Designing a minibinder against a DUF2493 domain-containing protein

A tryptophan on one of the target's helices marks the site, lying beside a β-strand whose edge is available for backbone hydrogen bonds. The binder is a 64-residue miniprotein. All structures here are computed, and every effect comes from a model's assessment of the interface rather than from a measurement.

Target sequence: MKVIVAGSRSITSQDMVDRAIEESGFSVSVLVSGGARGVDRMGEKWAESQPIPYLVYPADWGEHGKSAGYIRNAEMAEWADALVAVWDGKSRGTKHMIETAHKSDMPIFVWFSDGRDPKEFTPVN

Starting binder: RRHERVMAKLSFPDGDRLRELVIVQLPNGRYRATSDDGVREVSLSEAKEIFERAVRIREEVLSR

Backbone model:
């Protein structure tokens, strides 16, 4: 599967990200990253350590301003098969990534950094 | 030393070789793809196609 790894920029634990990916149960053949600091970057490092191919989707902040991150998330959701999100339960960028993946009807695994149990979203169709 | 943002990276063993692809973003908005076959400067869409083809080749090699 091509799997997006995204999450809150406030998260600093590589071990948390590694565990979230592994606990998802997804068979990761390609890691898809939004290129942000934090979880996105740690997902790239996880892919390098396996090794697994990874692709970083750039945001064009110059052309689209504040919407560039949302446009990038939509592009990832069109290409990828699943999402692993590592989320503090608050960050809006991660919320948008989860909502965008949900609209694409893909499997989603959410690991919460605030101690909540992980949440899974299963495709309807 | 230049600080270039890695856009894509792929490696896999193929017999005694290590096959590699690295794509980096350049300041001019284009991309540099470096592989066993050489170095190319490409557009974003070309970079994505190069990466996707490399992924398919890796999958084929690993399925042997």
């Amino acid at each position: 599967m091509k799997v997006i790894v995204a999450g809150s920029r406030s998260i600093t634990s590589q071990d948390m990200v590694d565990r979230a990916i592994e606990e998802s149960g997804f068979s990761v053949s390609v890691l898809v990253s939004g290129g942000a600091r934090g979880v996105d970057r740690m997902g790239e490092k996880w892919a390098e350590s396996q090794p697994i191919p990874y692709l970083v989707y750039p945001a064009d902040w110059g052309e689209h301003g504040k919407s560039a991150g949302y446009i990038r998330n939509a592009e990832m959701a069109e290409w990828a098969d699943a999402l692993v999100a590592v989320w503090d339960g608050k960050s809006r960028g991660t919320k948008h990534m989860i909502e965008t993946a949900h609209k694409s009807d893909m499997p989603i695994f959410v690991w919460f950094s605030d101690g909540r149990d992980p949440k899974e979203f299963t495709p309807v169709n | 030393r230049r600080h270039e943002r890695v856009m894509a990276k792929l490696s896999f063993p193929d017999g005694d070789r290590l096959r590699e692809l690295v794509i980096v973003q350049l300041p001019n908005g284009r991309y540099r793809a470096t592989s066993d076959d050489g170095v190319r400067e490409v557009s974003l869409s070309e970079a994505k196609e190069i990466f996707e083809r490399a992924v398919r080749i890796r999958e084929e090699v690993l399925s042997r």

At the start, the binder's first strand pairs with the target's through backbone hydrogen bonds, from binder Met7 to target Val56 and from binder Lys9 to target Tyr54. The binder's helix lies alongside, placing its Phe51 among the target's Val30, Pro53, Tyr54, Leu55 and Trp79. Each round mutates the current lead, the best binder so far, and is judged against it.

1. V24I is predicted to be neutral. Position 24 sits on the binder's second strand, where neither valine nor the slightly larger isoleucine keeps steady contact with the target. The starting design remains the current lead.

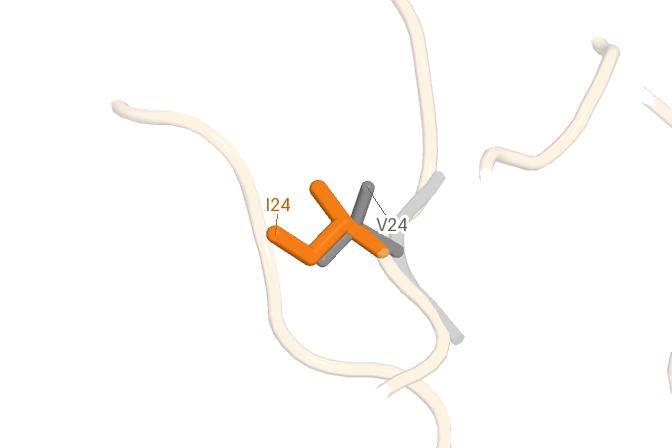
V24I, with no target residue near enough to draw; in the close-ups, old side chains are gray, new ones orange and target residues blue. In every panel, a dashed line is a polar contact in that particular model; the description keeps to bonds found in a majority of the models.

2. R5N with E52L leaves predicted affinity about the same, and neither is kept. In a binder loop, Arg5 forms a salt bridge with target Glu44 and a hydrogen bond to the Gly35 backbone, but sits near the like-charged Arg41. Asparagine loses all of this, perhaps shedding attraction and repulsion together. On the helix, Leu52 rests against target Trp79 without glutamate's hydrogen bond.

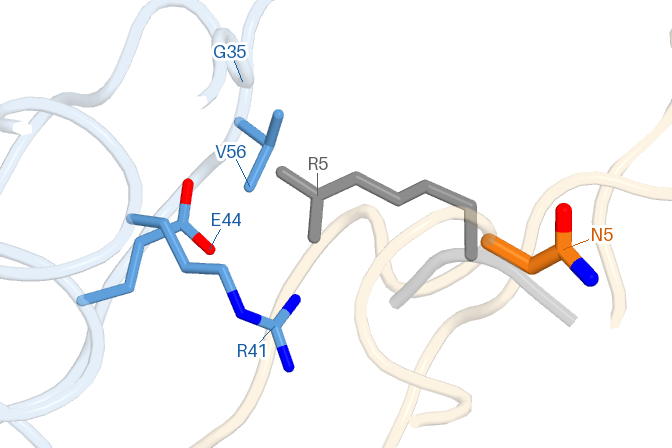
R5N beside target Gly35, Arg41, Glu44 and Val56.

3. With M7I and P13E, the modelled interaction gets stronger, and both enter the current lead. Ile7 keeps the backbone bond to target Val56 and packs against that residue instead of Leu55. Glu13, like the proline, makes no steady contact. Elsewhere, binder Lys48 gains a salt bridge to target Glu75, while binder Val6 and Lys9 lose some packing. Isoleucine's preference for strands may help, but the two mutations' contributions cannot be separated.

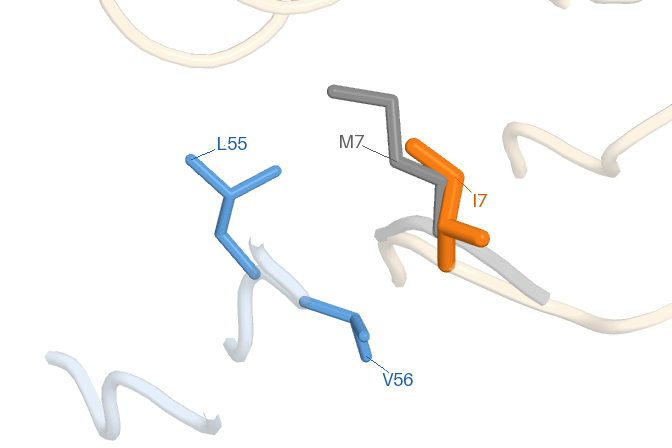
M7I with target Leu55 and Val56.

4. Predicted affinity hardly moves with K9R, so lysine stays. Arginine retains the backbone bond and packing with target Tyr54 and adds a salt bridge to Glu48. Such pairs often gain little at a surface, where water competes for both charges.

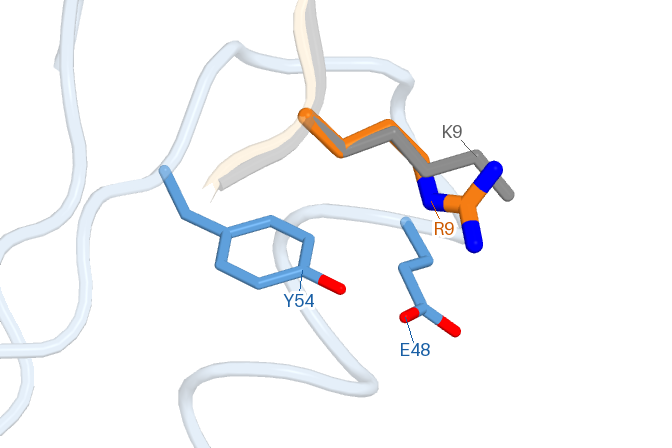
K9R with target Glu48 and Tyr54.

5. I7V is predicted to destabilize the complex and is dropped. Valine still bonds to and packs against target Val56. However, binder Leu44 leaves target Pro58, and binder Lys48 leaves Tyr57 and Glu75, while Val6 regains target Tyr54. Removing one carbon from the strand may therefore alter how the neighbouring helix sits.

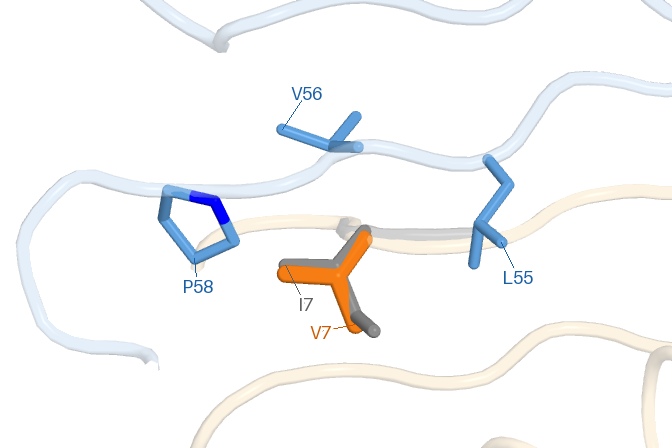
I7V with target Leu55, Val56 and Pro58.

6. L10F together with K48L is predicted to be strongly deleterious. Phe10 touches target Pro53, as leucine does. Leu48 exchanges lysine's contacts with target Tyr57 and Glu75 for packing on Leu55, and binder Lys9 loses its backbone bond to Tyr54. Disturbed strand pairing and lost polar contact are both plausible causes. The current lead stands.

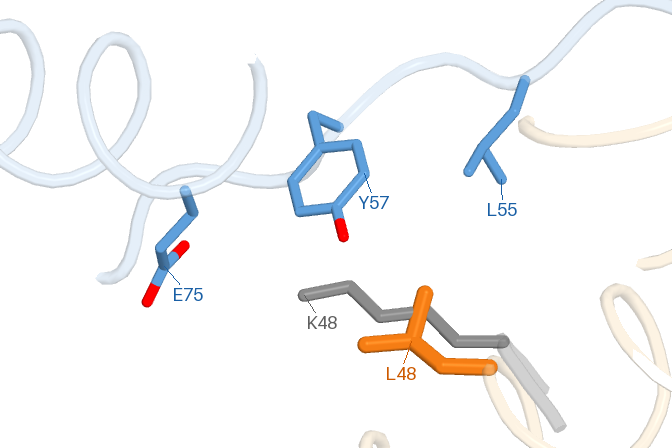
K48L with target Leu55, Tyr57 and Glu75.

7. For I7W plus V55R, predicted affinity is much lower, and both are discarded. Trp7 keeps the backbone bond but shifts its packing from target Val56 to Leu55. On the binder's helix, Arg55 brings a charge to the nonpolar target Val30, previously met by valine. Although new polar contacts form elsewhere, the Arg5 salt bridge to target Glu44 and the Leu44 contact with target Pro58 disappear. Either larger side chain could be displacing the binder.

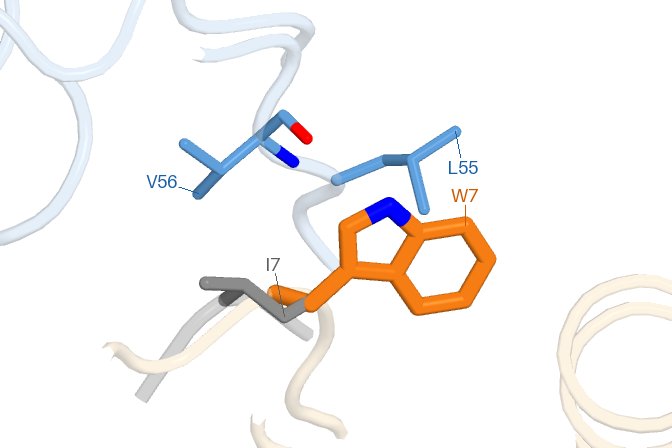
I7W with target Leu55 and Val56.

8. The modelled interaction gets much weaker with A8L and E52Y, so neither carries forward. Leu8, on the binder's strand, meets target Leu55 just as alanine does. Tyr52 keeps the packing on target Trp79, gives up the hydrogen bond to it, and both bonds to and packs against Tyr57. These contacts do not explain the drop, though crowding is possible.

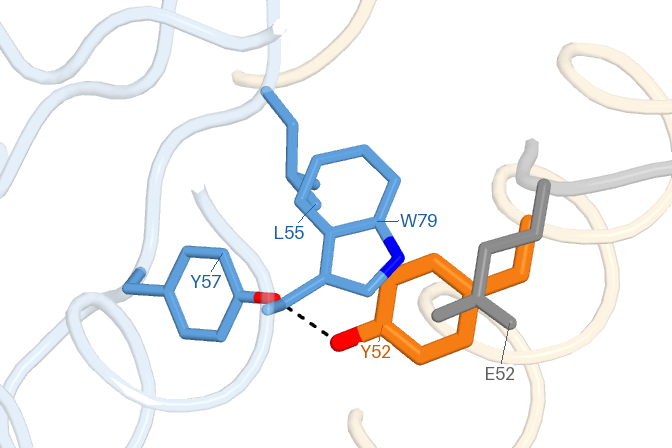
E52Y with target Leu55, Tyr57 and Trp79.

9. L10I and K48H are together predicted to stabilize the complex, and both join the current lead. Ile10 preserves the contact with target Pro53. His48 gives up the Glu75 salt bridge but packs against target Leu55 and Tyr57 and forms a hydrogen bond to the Val56 backbone. Its compact, polar ring appears well suited to a strand edge offering both nonpolar surface and backbone partners, although it is not tested alone.

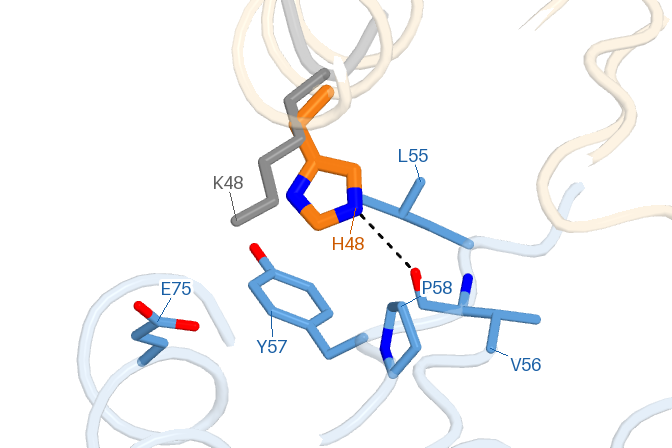
K48H with target Leu55, Val56, Tyr57, Pro58 and Glu75.

10. S11E with E49R is predicted to be neutral and is not retained. Neither position, one on the binder's strand and one on its helix, engages the target steadily before or after, so the altered charges have no direct partner there.

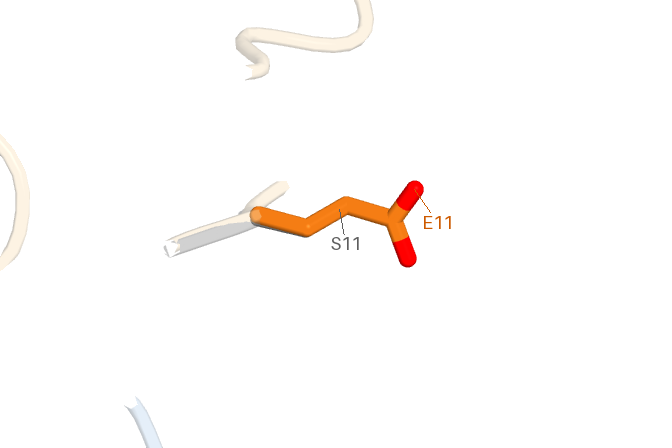
S11E, with no target residue close enough to draw.

11. With E52K alone, predicted affinity is higher, and lysine becomes part of the current lead. By now Glu52 only packs against target Trp79. Lysine keeps that contact and adds a hydrogen bond to Tyr57. A slender chain that lies along an aromatic ring and ends in a polar group seems to suit this spot. The bond alone is probably not enough, since Tyr52 also makes it in round 8.

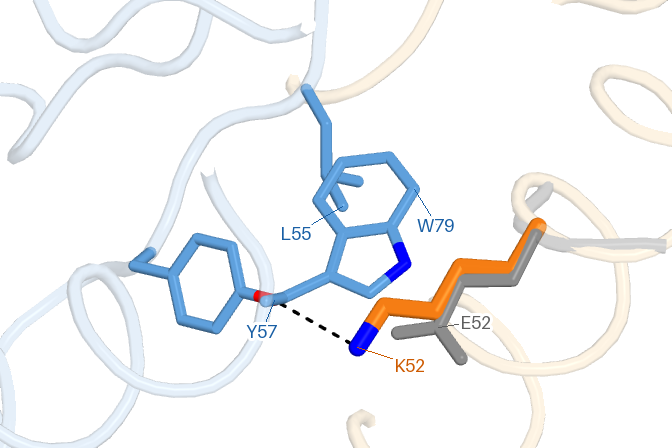
E52K with target Leu55, Tyr57 and Trp79.

12. A8V combined with K52W is predicted to be deleterious, and the pair is set aside. Val8, like alanine at this stage, only grazes target Tyr54 and Leu55. Trp52 keeps the Tyr57 bond and spreads over target Lys2, Val30, Val32, Leu55 and Trp79, while binder Phe51 loses touch with Trp79. The large ring may be competing with its neighbour for the same surface.

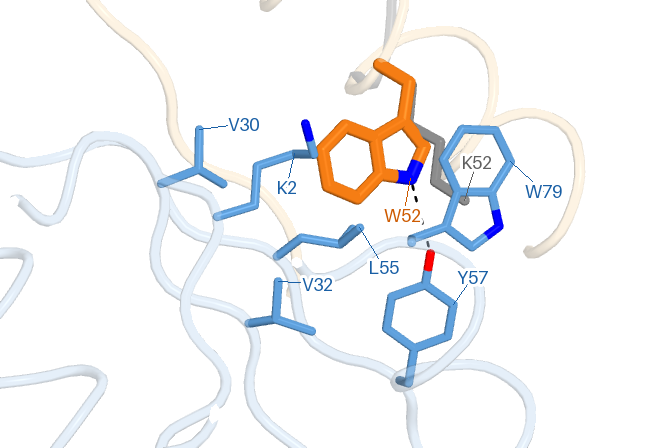
K52W with target Lys2, Val30, Val32, Leu55, Tyr57 and Trp79.

13. I7Y with H48R is predicted to destabilize the complex severely, leaving the current lead in place. Tyr7 keeps its contacts with target Val56 and extends to Pro58. Arg48 retains the packing on target Leu55 and Tyr57 and restores the Glu75 salt bridge, but lacks histidine's bond to the Val56 backbone. That exchange may be unfavorable, or tyrosine may be too bulky.

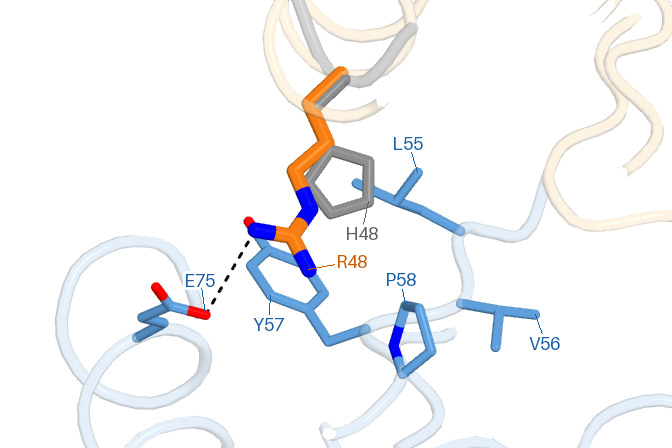
H48R with target Leu55, Val56, Tyr57, Pro58 and Glu75.

14. Under I10M and F51I, the modelled interaction gets weaker, and neither is adopted. Met10 still meets target Pro53. Ile51, however, reaches only target Leu55, abandoning Val30, Pro53, Tyr54 and Trp79. Losing the broad aromatic ring that spans this patch is the likelier cause.

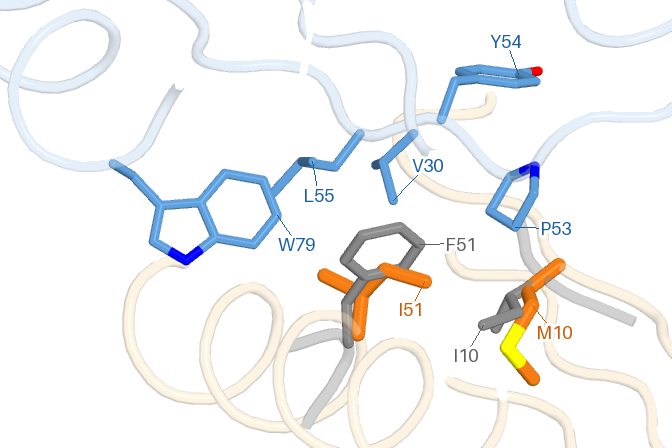
F51I and I10M with target Val30, Pro53, Tyr54, Leu55 and Trp79.

15. F51L with K52L makes predicted affinity far lower, and both are dropped. They remove the ring covering the target's nonpolar patch and the amine that bonds to Tyr57. The model no longer places the binder with confidence, so no new contacts can be described. Leu52 is tolerated in round 2, which casts suspicion on position 51, though that round uses a different background.

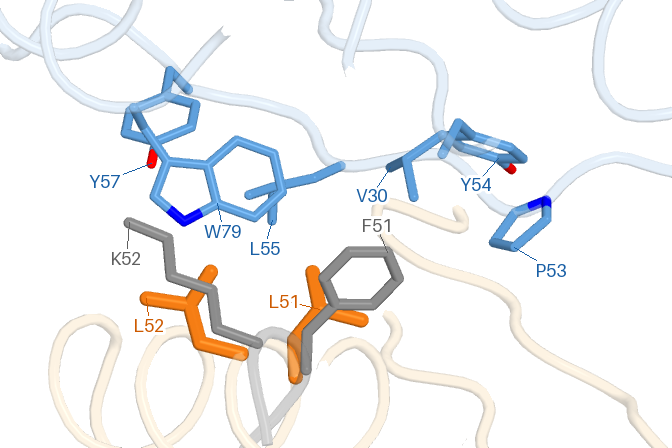
F51L and K52L with target Val30, Pro53, Tyr54, Leu55, Tyr57 and Trp79.

16. I7M plus R58T is predicted to be highly deleterious, and the current lead is unchanged. Met7 holds on to target Val56 and also touches Pro58. On the binder's helix, the long Arg58 lies against target Pro53, whereas threonine makes no steady contact. That loss may matter, but so may the removal of Ile7.

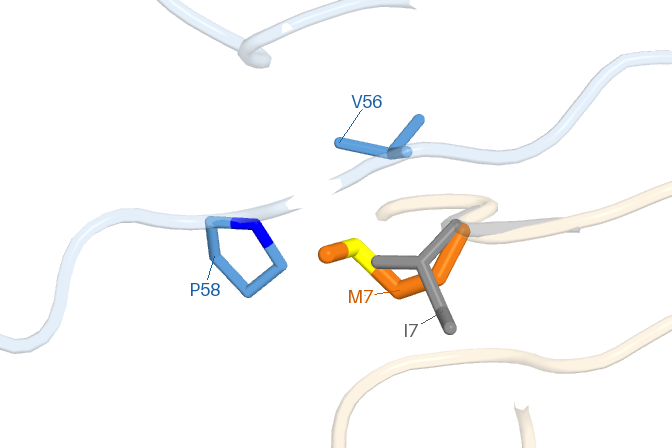
I7M with target Val56 and Pro58.

17. I7L with I10L leaves the modelled interaction essentially unchanged, so the isoleucines stay. Leu7 keeps the bond and packing with target Val56 and adds Pro58, while Leu10 still meets target Pro53. Both strand positions seem to accept either isomer, which hints that His48 supplies the gain in round 9.

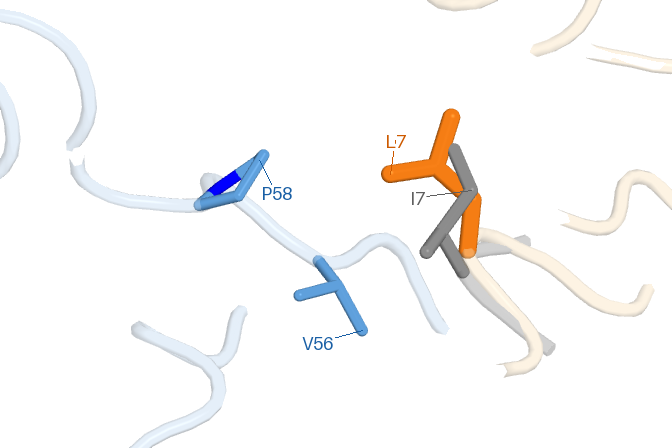
I7L with target Val56 and Pro58.

The best design overall comes from round 11 and carries M7I, L10I, P13E, K48H and E52K. Its predicted affinity is far higher than the starting binder's, and its interface is modelled with confidence.

Final binder: RRHERVIAKISFEDGDRLRELVIVQLPNGRYRATSDDGVREVSLSEAHEIFKRAVRIREEVLSR

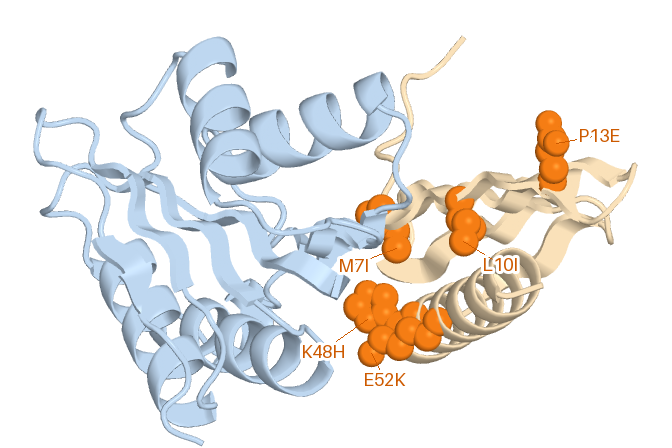
The final complex, with the target pale blue, the binder pale orange and side chains that differ from the start as orange spheres.

The predictions favor a binder that pairs its strand with the target's Tyr54 and Val56 through binder positions 9 and 7, with isoleucine or leucine at 7 and 10. On the binder's helix, they favor phenylalanine at 51 across the target's nonpolar patch, histidine at 48 against the Val56 backbone, and lysine at 52 between Tyr57 and Trp79. Binder Leu44, Val55 and Arg58 complete the packing on target Pro58, Val30 and Pro53, respectively.

The predictions argue against valine at 7. Less directly, because these come as paired mutations, they disfavor aromatic rings at 7, 10 or 52, smaller aliphatic side chains at 51, leucine or arginine at 48, arginine at 55 and threonine at 58. An extra salt bridge or wider packing is not in itself predicted to help; the models favor side chains that fit while leaving their neighbours' contacts intact.